# Substitutions in a minibinder against a CopG family regulator

A phenylalanine near the target's N terminus, met by side chains from two binder helices, marks one side of this binding site. The target is a CopG family transcriptional regulator from Photobacterium, possibly a single domain of it, and the binder is a helical miniprotein of 75 residues. All structures and binding effects described here come from computation, not experiment.

Target sequence: MTPLNPFEEKLLNDINERRRIGKRGLPLNLIRDEQIKVRFTESDRAVIDSVSRSVGTNEAQFLYTLAISSVREMMINDPVIAAEIKHELTRIGVTIPEWMREL

Starting binder: SKSILEKGYERLKKKGASADAAFFGSIKEFKKNSGKITEEQILELARVVYKYVPESKAYFYLEFLLDLADDLEDQ

Computed backbone of the complex, before any changes:
Amino acid sequence: MTPLNPFEEKLLNDINERRRIGKRGLPLNLIRDEQIKVRFTESDRAVIDSVSRSVGTNEAQFLYTLAISSVREMMINDPVIAAEIKHELTRIGVTIPEWMREL
Amino acid sequence: SKSILEKGYERLKKKGASADAAFFGSIKEFKKNSGKITEEQILELARVVYKYVPESKAYFYLEFLLDLADDLEDQ
């Protein structure tokens, strides 16, 4: 048997955990229930929809992945901004997301 | 030996694609040419992320793959 790398192992564990606990059992820190209203022109929206389908996902998942990964990349490339954001979140009592704690 | 998804990612990166363009583009090309993304392909993509994708993007690409796996369960 070929050993799994850390990302394969993490992904399999996460898949199995979601199967075990079901939709209703996700911890609060993993639930994506907050919304941001974003408006597009009709043609820009049609492009986004078409690209999402070609990748095999819906536009919400596609846009989320692009947006949040770009935010993380910006913070990695600018430690001063990352530190300022962590400080502000702490000041207002917001739990720092796990993906930011290592920045 | 490199998988089809790994080769697709590398080829797009060599053409100057961003991580986003190469990651999603390789998935699109696979679906167009080889058919269905199954759990096997999702794990191959996790290997691609581990080997080639910068850490800045990797965390959320893995989250995307997890979401994609959830969608397979809804088939």

The binder's helix 2 lies against a largely nonpolar target patch formed by Val55, Phe62, Thr65 and Leu66. Helix 3 meets the target's N-terminal stretch, including that phenylalanine, Phe7. Helix 4 spans the site, reaching target Leu11 and Ile15 on one side and Ile68 and Trp99 on another, with salt bridges around the margins.

## 1. D67H

Binder Asp67, on helix 4, forms salt bridges with target Arg18 and Arg32. With histidine in its place, the variant ranks below the starting design. The histidine cannot be placed reliably, but a mostly neutral ring is probably a poor replacement for a carboxylate between two arginines.

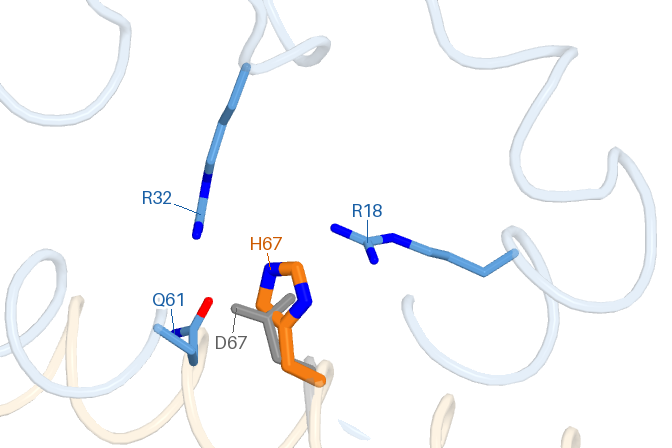
D67H beside target Arg18, Arg32 and Gln61, with the old side chain in gray, the new one in orange and target residues in blue. The close-ups each come from a single predicted structure, whose polar contacts are dashed; the discussion ignores those that don't recur across predictions.

## 2. K57N

Near the start of helix 4, binder Lys57 hydrogen bonds to target Ser69 and Ser70 and pairs with target Glu73. The modelled interaction gets weaker with asparagine, and the starting design stays. Although the new geometry is uncertain, asparagine has no charge for the salt bridge and may be too short to reach the serines.

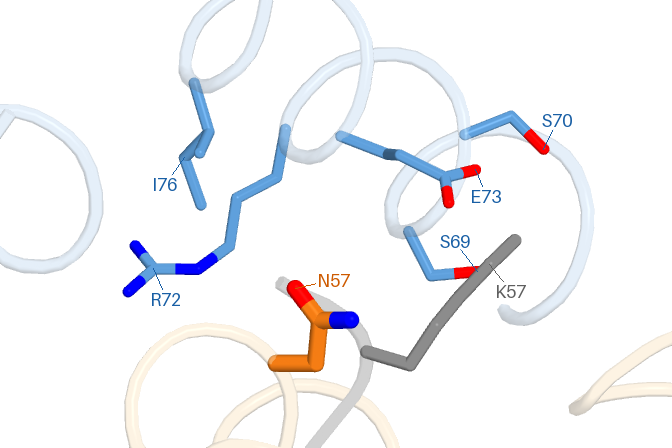
K57N overlaid on the earlier design's pose, with target Ser69, Ser70 and Glu73.

## 3. E73A

The binder's own Glu73, at the far end of helix 4, forms a salt bridge with target Arg19. The alanine variant scores above the starting design and becomes the best design so far.

Ala73 makes no persistent target contact, while binder Lys31 gains one with target Ser54. The lost bridge may be dispensable because binder Glu39 also pairs with Arg19. Alanine may also favor the helix and ease repulsion within the binder's acidic tail.

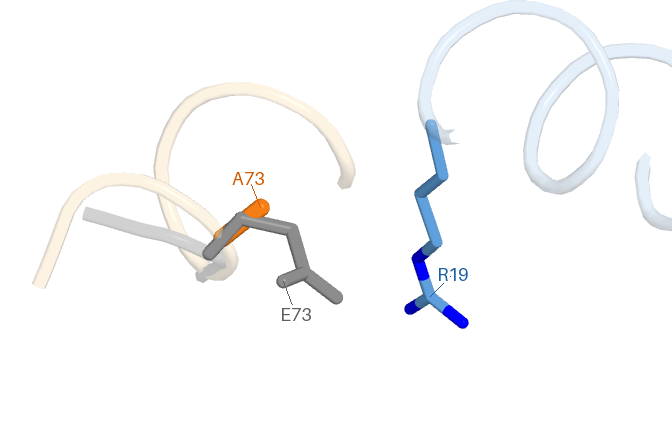
E73A in the binder, next to target Arg19.

## 4. F24E and D70Q

Binder Phe24, on helix 2, rests on target Val55, Phe62, Thr65 and Leu66, while Asp70 on helix 4 pairs with target Arg18 and touches Lys23. Together the substitutions rank far below the E73A design, and no dependable arrangement emerges. Placing a charge on a nonpolar patch is a plausible cause, but its cost cannot be separated from that of neutralizing Asp70.

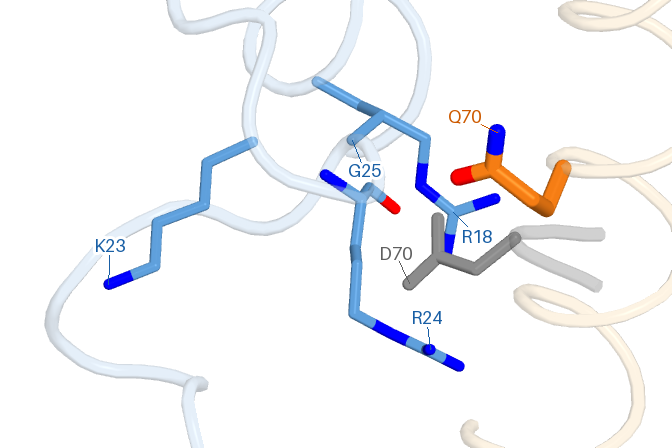
D70Q with target Arg18, Lys23, Arg24 and Gly25.

## 5. K31R and D71N

Binder Lys31, on helix 2, lies against target Ser54, Val55 and Gly56, where a helix gives way to a loop. Asp71 on binder helix 4 only grazes target Gln61. The modelled interaction gets much stronger, and both substitutions join E73A in the best design so far.

Arg31 hydrogen bonds to the backbone of target Arg53 and Ser54, and Asn71 to target Gln61. Arginine probably suits the free carbonyl groups at the helix end, though this variant alone cannot apportion the gain. Elsewhere, binder Phe60 gains contact with target Tyr64, while binder Glu63 leaves Tyr64 and Arg32 and sits near the like-charged target Asp14.

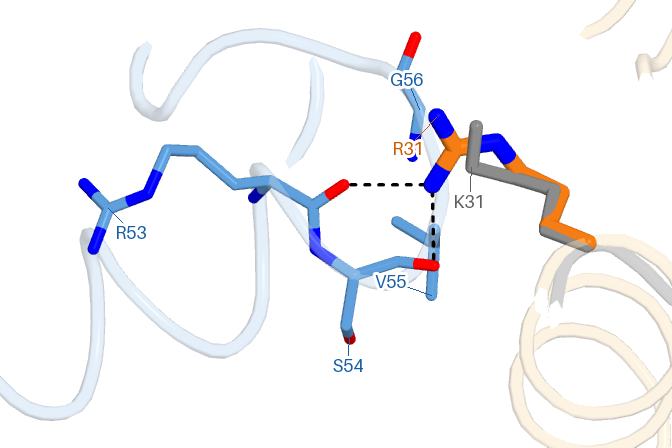
K31R with target Arg53, Ser54, Val55 and Gly56.

## 6. N71D

Binder Asn71, which hydrogen bonds to target Gln61, returns to aspartate while Arg31 stays. This variant ranks lower, so asparagine makes a contribution of its own and is kept. Aspartate also bonds to Gln61, so that bond alone does not explain the preference. An extra negative charge in the binder's acidic tail may matter, as may the lost contact between binder Phe60 and target Tyr64.

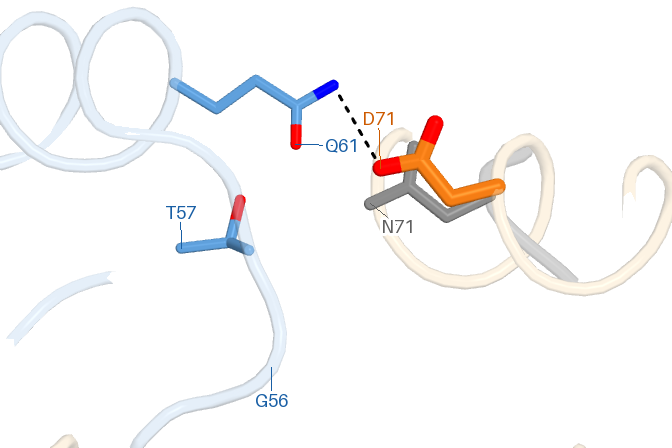
N71D near target Gly56, Thr57 and Gln61.

## 7. A46I

On helix 3, binder Ala46 sits against target Glu8. Isoleucine here is predicted to destabilize the complex greatly. It reaches target Leu11, but binder Val49 loses target Phe7 and binder Tyr50 loses target Pro6. The larger side chain seems to push helix 3 away from the target's N-terminal stretch.

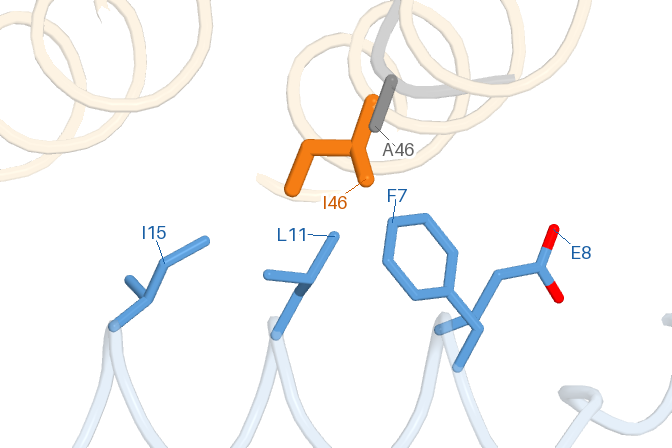
A46I among target Phe7, Glu8, Leu11 and Ile15.

## 8. L43F and L66Y

Two binder leucines become aromatic: Leu43 on helix 3, which touches target Leu12, and Leu66 on helix 4, which nestles among target Leu11, Asp14, Ile15 and Arg18. The variant scores far below the best design so far. Neither ring has a well-defined position. Either or both may be too bulky for the space that leucine fills along this target helix.

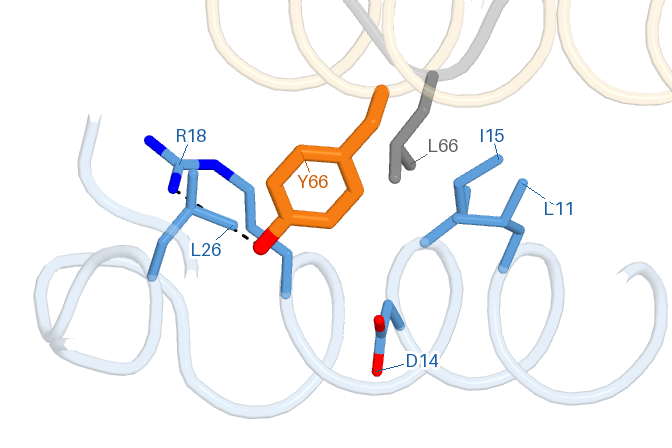
L66Y with target Leu11, Asp14, Ile15 and Arg18.

## 9. I27D and F60W

Binder Ile27, on helix 2, touches target Val55. Binder Phe60, on helix 4, is surrounded by target Tyr64, Ile68, Ser69, Arg72 and Trp99. Replacing both makes the modelled interaction much weaker and leaves the new contacts unresolved. Aspartate is a poor partner for valine, and tryptophan may overfill the phenylalanine's site, but neither effect is isolated.

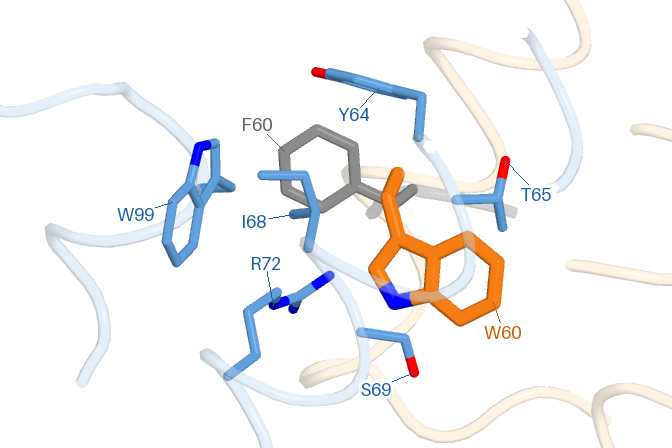
F60W with target Tyr64, Ile68, Ser69, Arg72 and Trp99.

## 10. A46M

Binder Ala46, next to target Glu8, now becomes a long, flexible methionine. The variant ranks far lower. Met46 extends to target Leu11 and Ile15, while binder Val49 loses target Phe7 and binder Tyr50 loses target Asn5 and Pro6. Branched and unbranched replacements thus disturb the same region, which suggests that size is the problem.

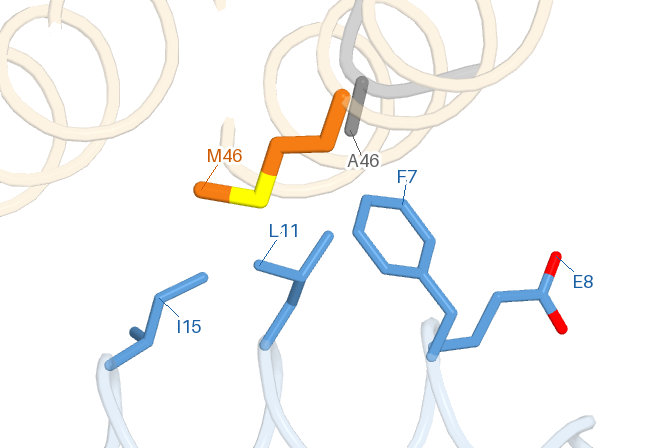
A46M among target Phe7, Glu8, Leu11 and Ile15.

## 11. F64L

In the middle of helix 4, binder Phe64 spans target Thr57 and Thr65. With leucine, the variant scores far below the best design so far. Leu64 keeps Thr65 and touches target Gln61, leaving Thr57 to binder Leu68, and binder Asp67 loses its bridge to target Arg32. Nonpolar character alone appears insufficient here, and the ring's reach and flat face probably matter.

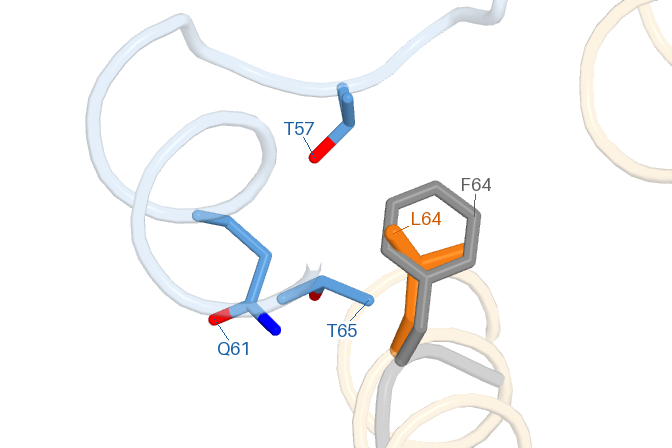
F64L with target Thr57, Gln61 and Thr65.

## 12. I27E and L43E

Glutamate replaces both binder Ile27, which contacts target Val55, and binder Leu43, which contacts target Leu12. A large destabilization of the complex is predicted, with no trustworthy placement for either side chain. Both substitutions would press a charge against a hydrocarbon surface, where it gives up water without gaining a partner. Either could account for the result.

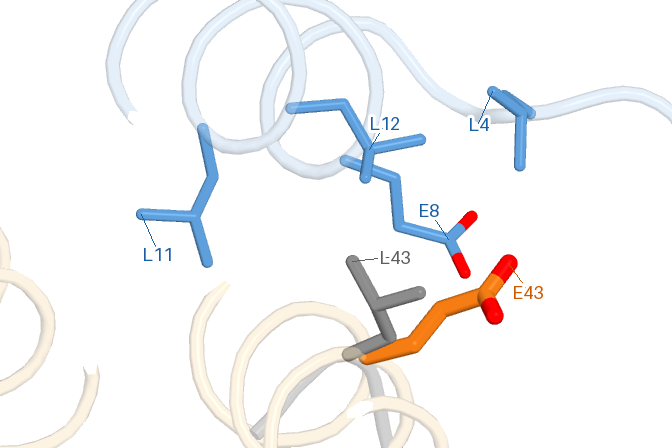
L43E overlaid on the earlier design's pose, with target Leu4, Glu8, Leu11 and Leu12.

## 13. S56N

Binder Ser56, early in helix 4, lies against target Glu73. The modelled interaction gets much weaker with asparagine. Asn56 only brushes target Ser69, Arg72, Glu73 and Ile76, and Arg72 loses both its salt bridge with binder Glu55 and its contact with binder Tyr59. Even this modest increase in size may unseat the start of the helix.

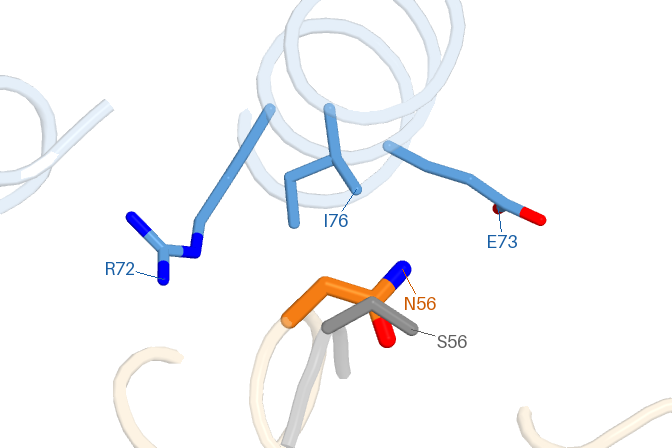
S56N near target Arg72, Glu73 and Ile76.

## 14. D20A and E39D

Binder Asp20, on helix 2, touches target Leu66, and binder Glu39, on helix 3, pairs with target Arg19. With both side chains shortened, the variant ranks far lower. Its structure is too uncertain to show why. Aspartate may fall short of Arg19, which has already lost its other binder partner through E73A, but the removal of Asp20 could also be responsible.

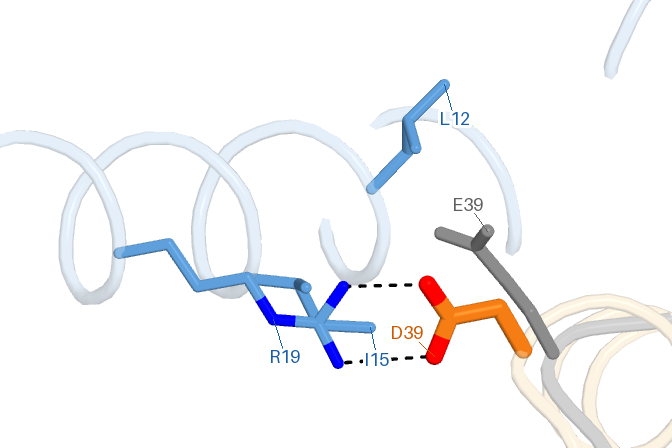
E39D with target Leu12, Ile15 and Arg19.

## 15. F64N and L66E

On binder helix 4, Phe64 covers target Thr57 and Thr65, and Leu66 meets target Leu11, Asp14, Ile15 and Arg18. Making both polar is predicted to destabilize the complex severely. No reliable contacts can be assigned, but the loss of nonpolar surface is a likely cause. Glutamate could also be repelled by target Asp14, despite the nearby Arg18.

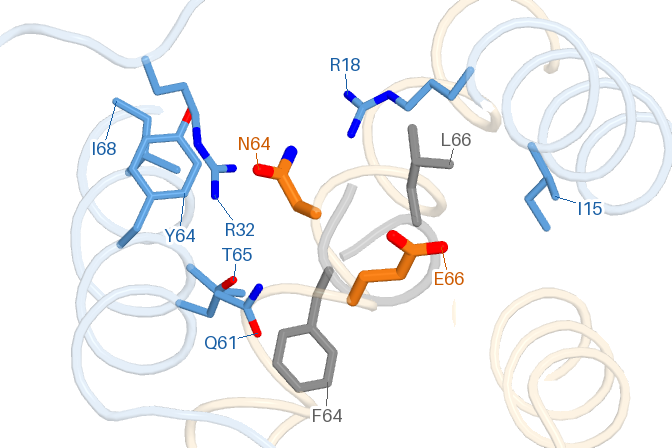
L66E and F64N overlaid on the earlier design's pose, with target Ile15, Arg18, Arg32, Gln61, Tyr64 and Thr65.

## 16. A58F

Binder Ala58, on helix 4, presents its methyl group to target Phe7. The phenylalanine variant scores far below the best design so far. The new ring still touches Phe7, and some neighboring contacts form, but on binder helix 2 both Asp20 and Phe24 lose target Leu66, and Phe24 also loses Thr65. The added bulk may tilt the binder away from that patch.

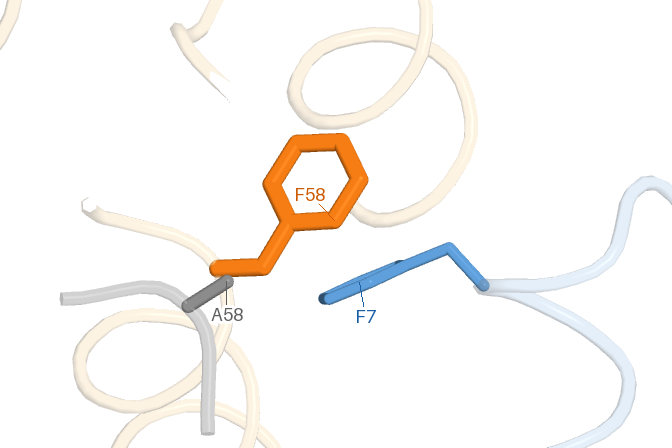
A58F beside target Phe7.

## 17. K28N and Y50F

Binder Lys28, on helix 2, leans on target Ser54, while binder Tyr50, on helix 3, covers target Asn5, Pro6 and Phe7. The double substitution ranks far lower. Asn28 forms a hydrogen bond to Ser54, but Phe50 retains only Phe7, and binder Leu43 loses target Leu12. The tyrosine hydroxyl may help seat helix 3, although a cost from removing the lysine cannot be excluded.

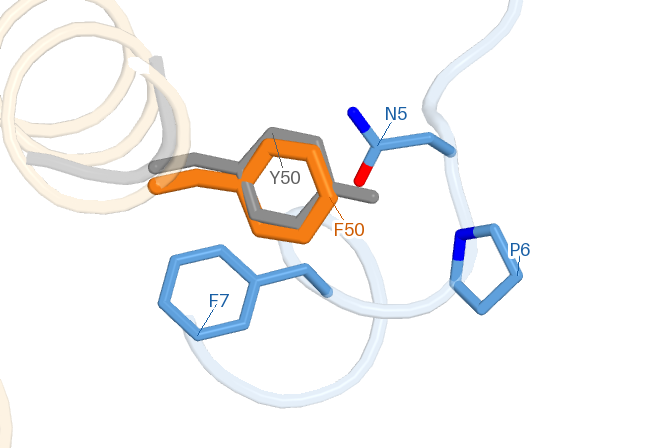
Y50F with target Asn5, Pro6 and Phe7.

## The final design

The best design overall is variant 5, which carries K31R, D71N and E73A. It ranks far above the starting design, and its interface is predicted with confidence.

Final binder: SKSILEKGYERLKKKGASADAAFFGSIKEFRKNSGKITEEQILELARVVYKYVPESKAYFYLEFLLDLADNLADQ

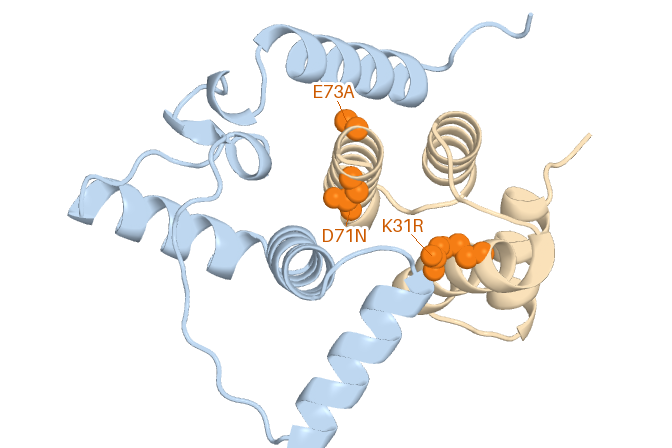
The final complex, with the target in pale blue, the binder in pale orange and the side chains changed by K31R, D71N and E73A as orange spheres.

## What this target wants from a binder

The predictions favor a closely fitted nonpolar core. On binder helix 2, Phe24 and Ile27 cover the patch around target Val55. On helix 3, Leu43 meets target Leu12 and Tyr50 covers target Asn5 to Phe7. On helix 4, Phe60 sits by target Ile68 and Trp99, Phe64 spans Thr57 and Thr65, and Leu66 lies on Leu11 and Ile15. Of these, only Phe64 is changed alone, and its ring is strongly preferred to leucine. For the rest, paired substitutions argue less directly against adding charge or altering size.

Binder positions 46, 56 and 58 appear to need small side chains, namely alanine, serine and alanine. Every enlargement tried there costs contacts elsewhere and greatly weakens the modelled interaction, even when it adds contacts of its own.

At the margins, the predictions favor keeping binder Lys57 opposite target Glu73, binder Asp67 by target Arg32 and, less certainly, binder Glu39 and Asp70 by target Arg19 and Arg18. The predicted gains also lie at the edges: an arginine at binder position 31 that reaches the target backbone, introduced together with a neutral amide at 71, and an alanine at 73. Acidic side chains at binder positions 71 and 73 are best avoided, even though they can form a hydrogen bond or a salt bridge with the target.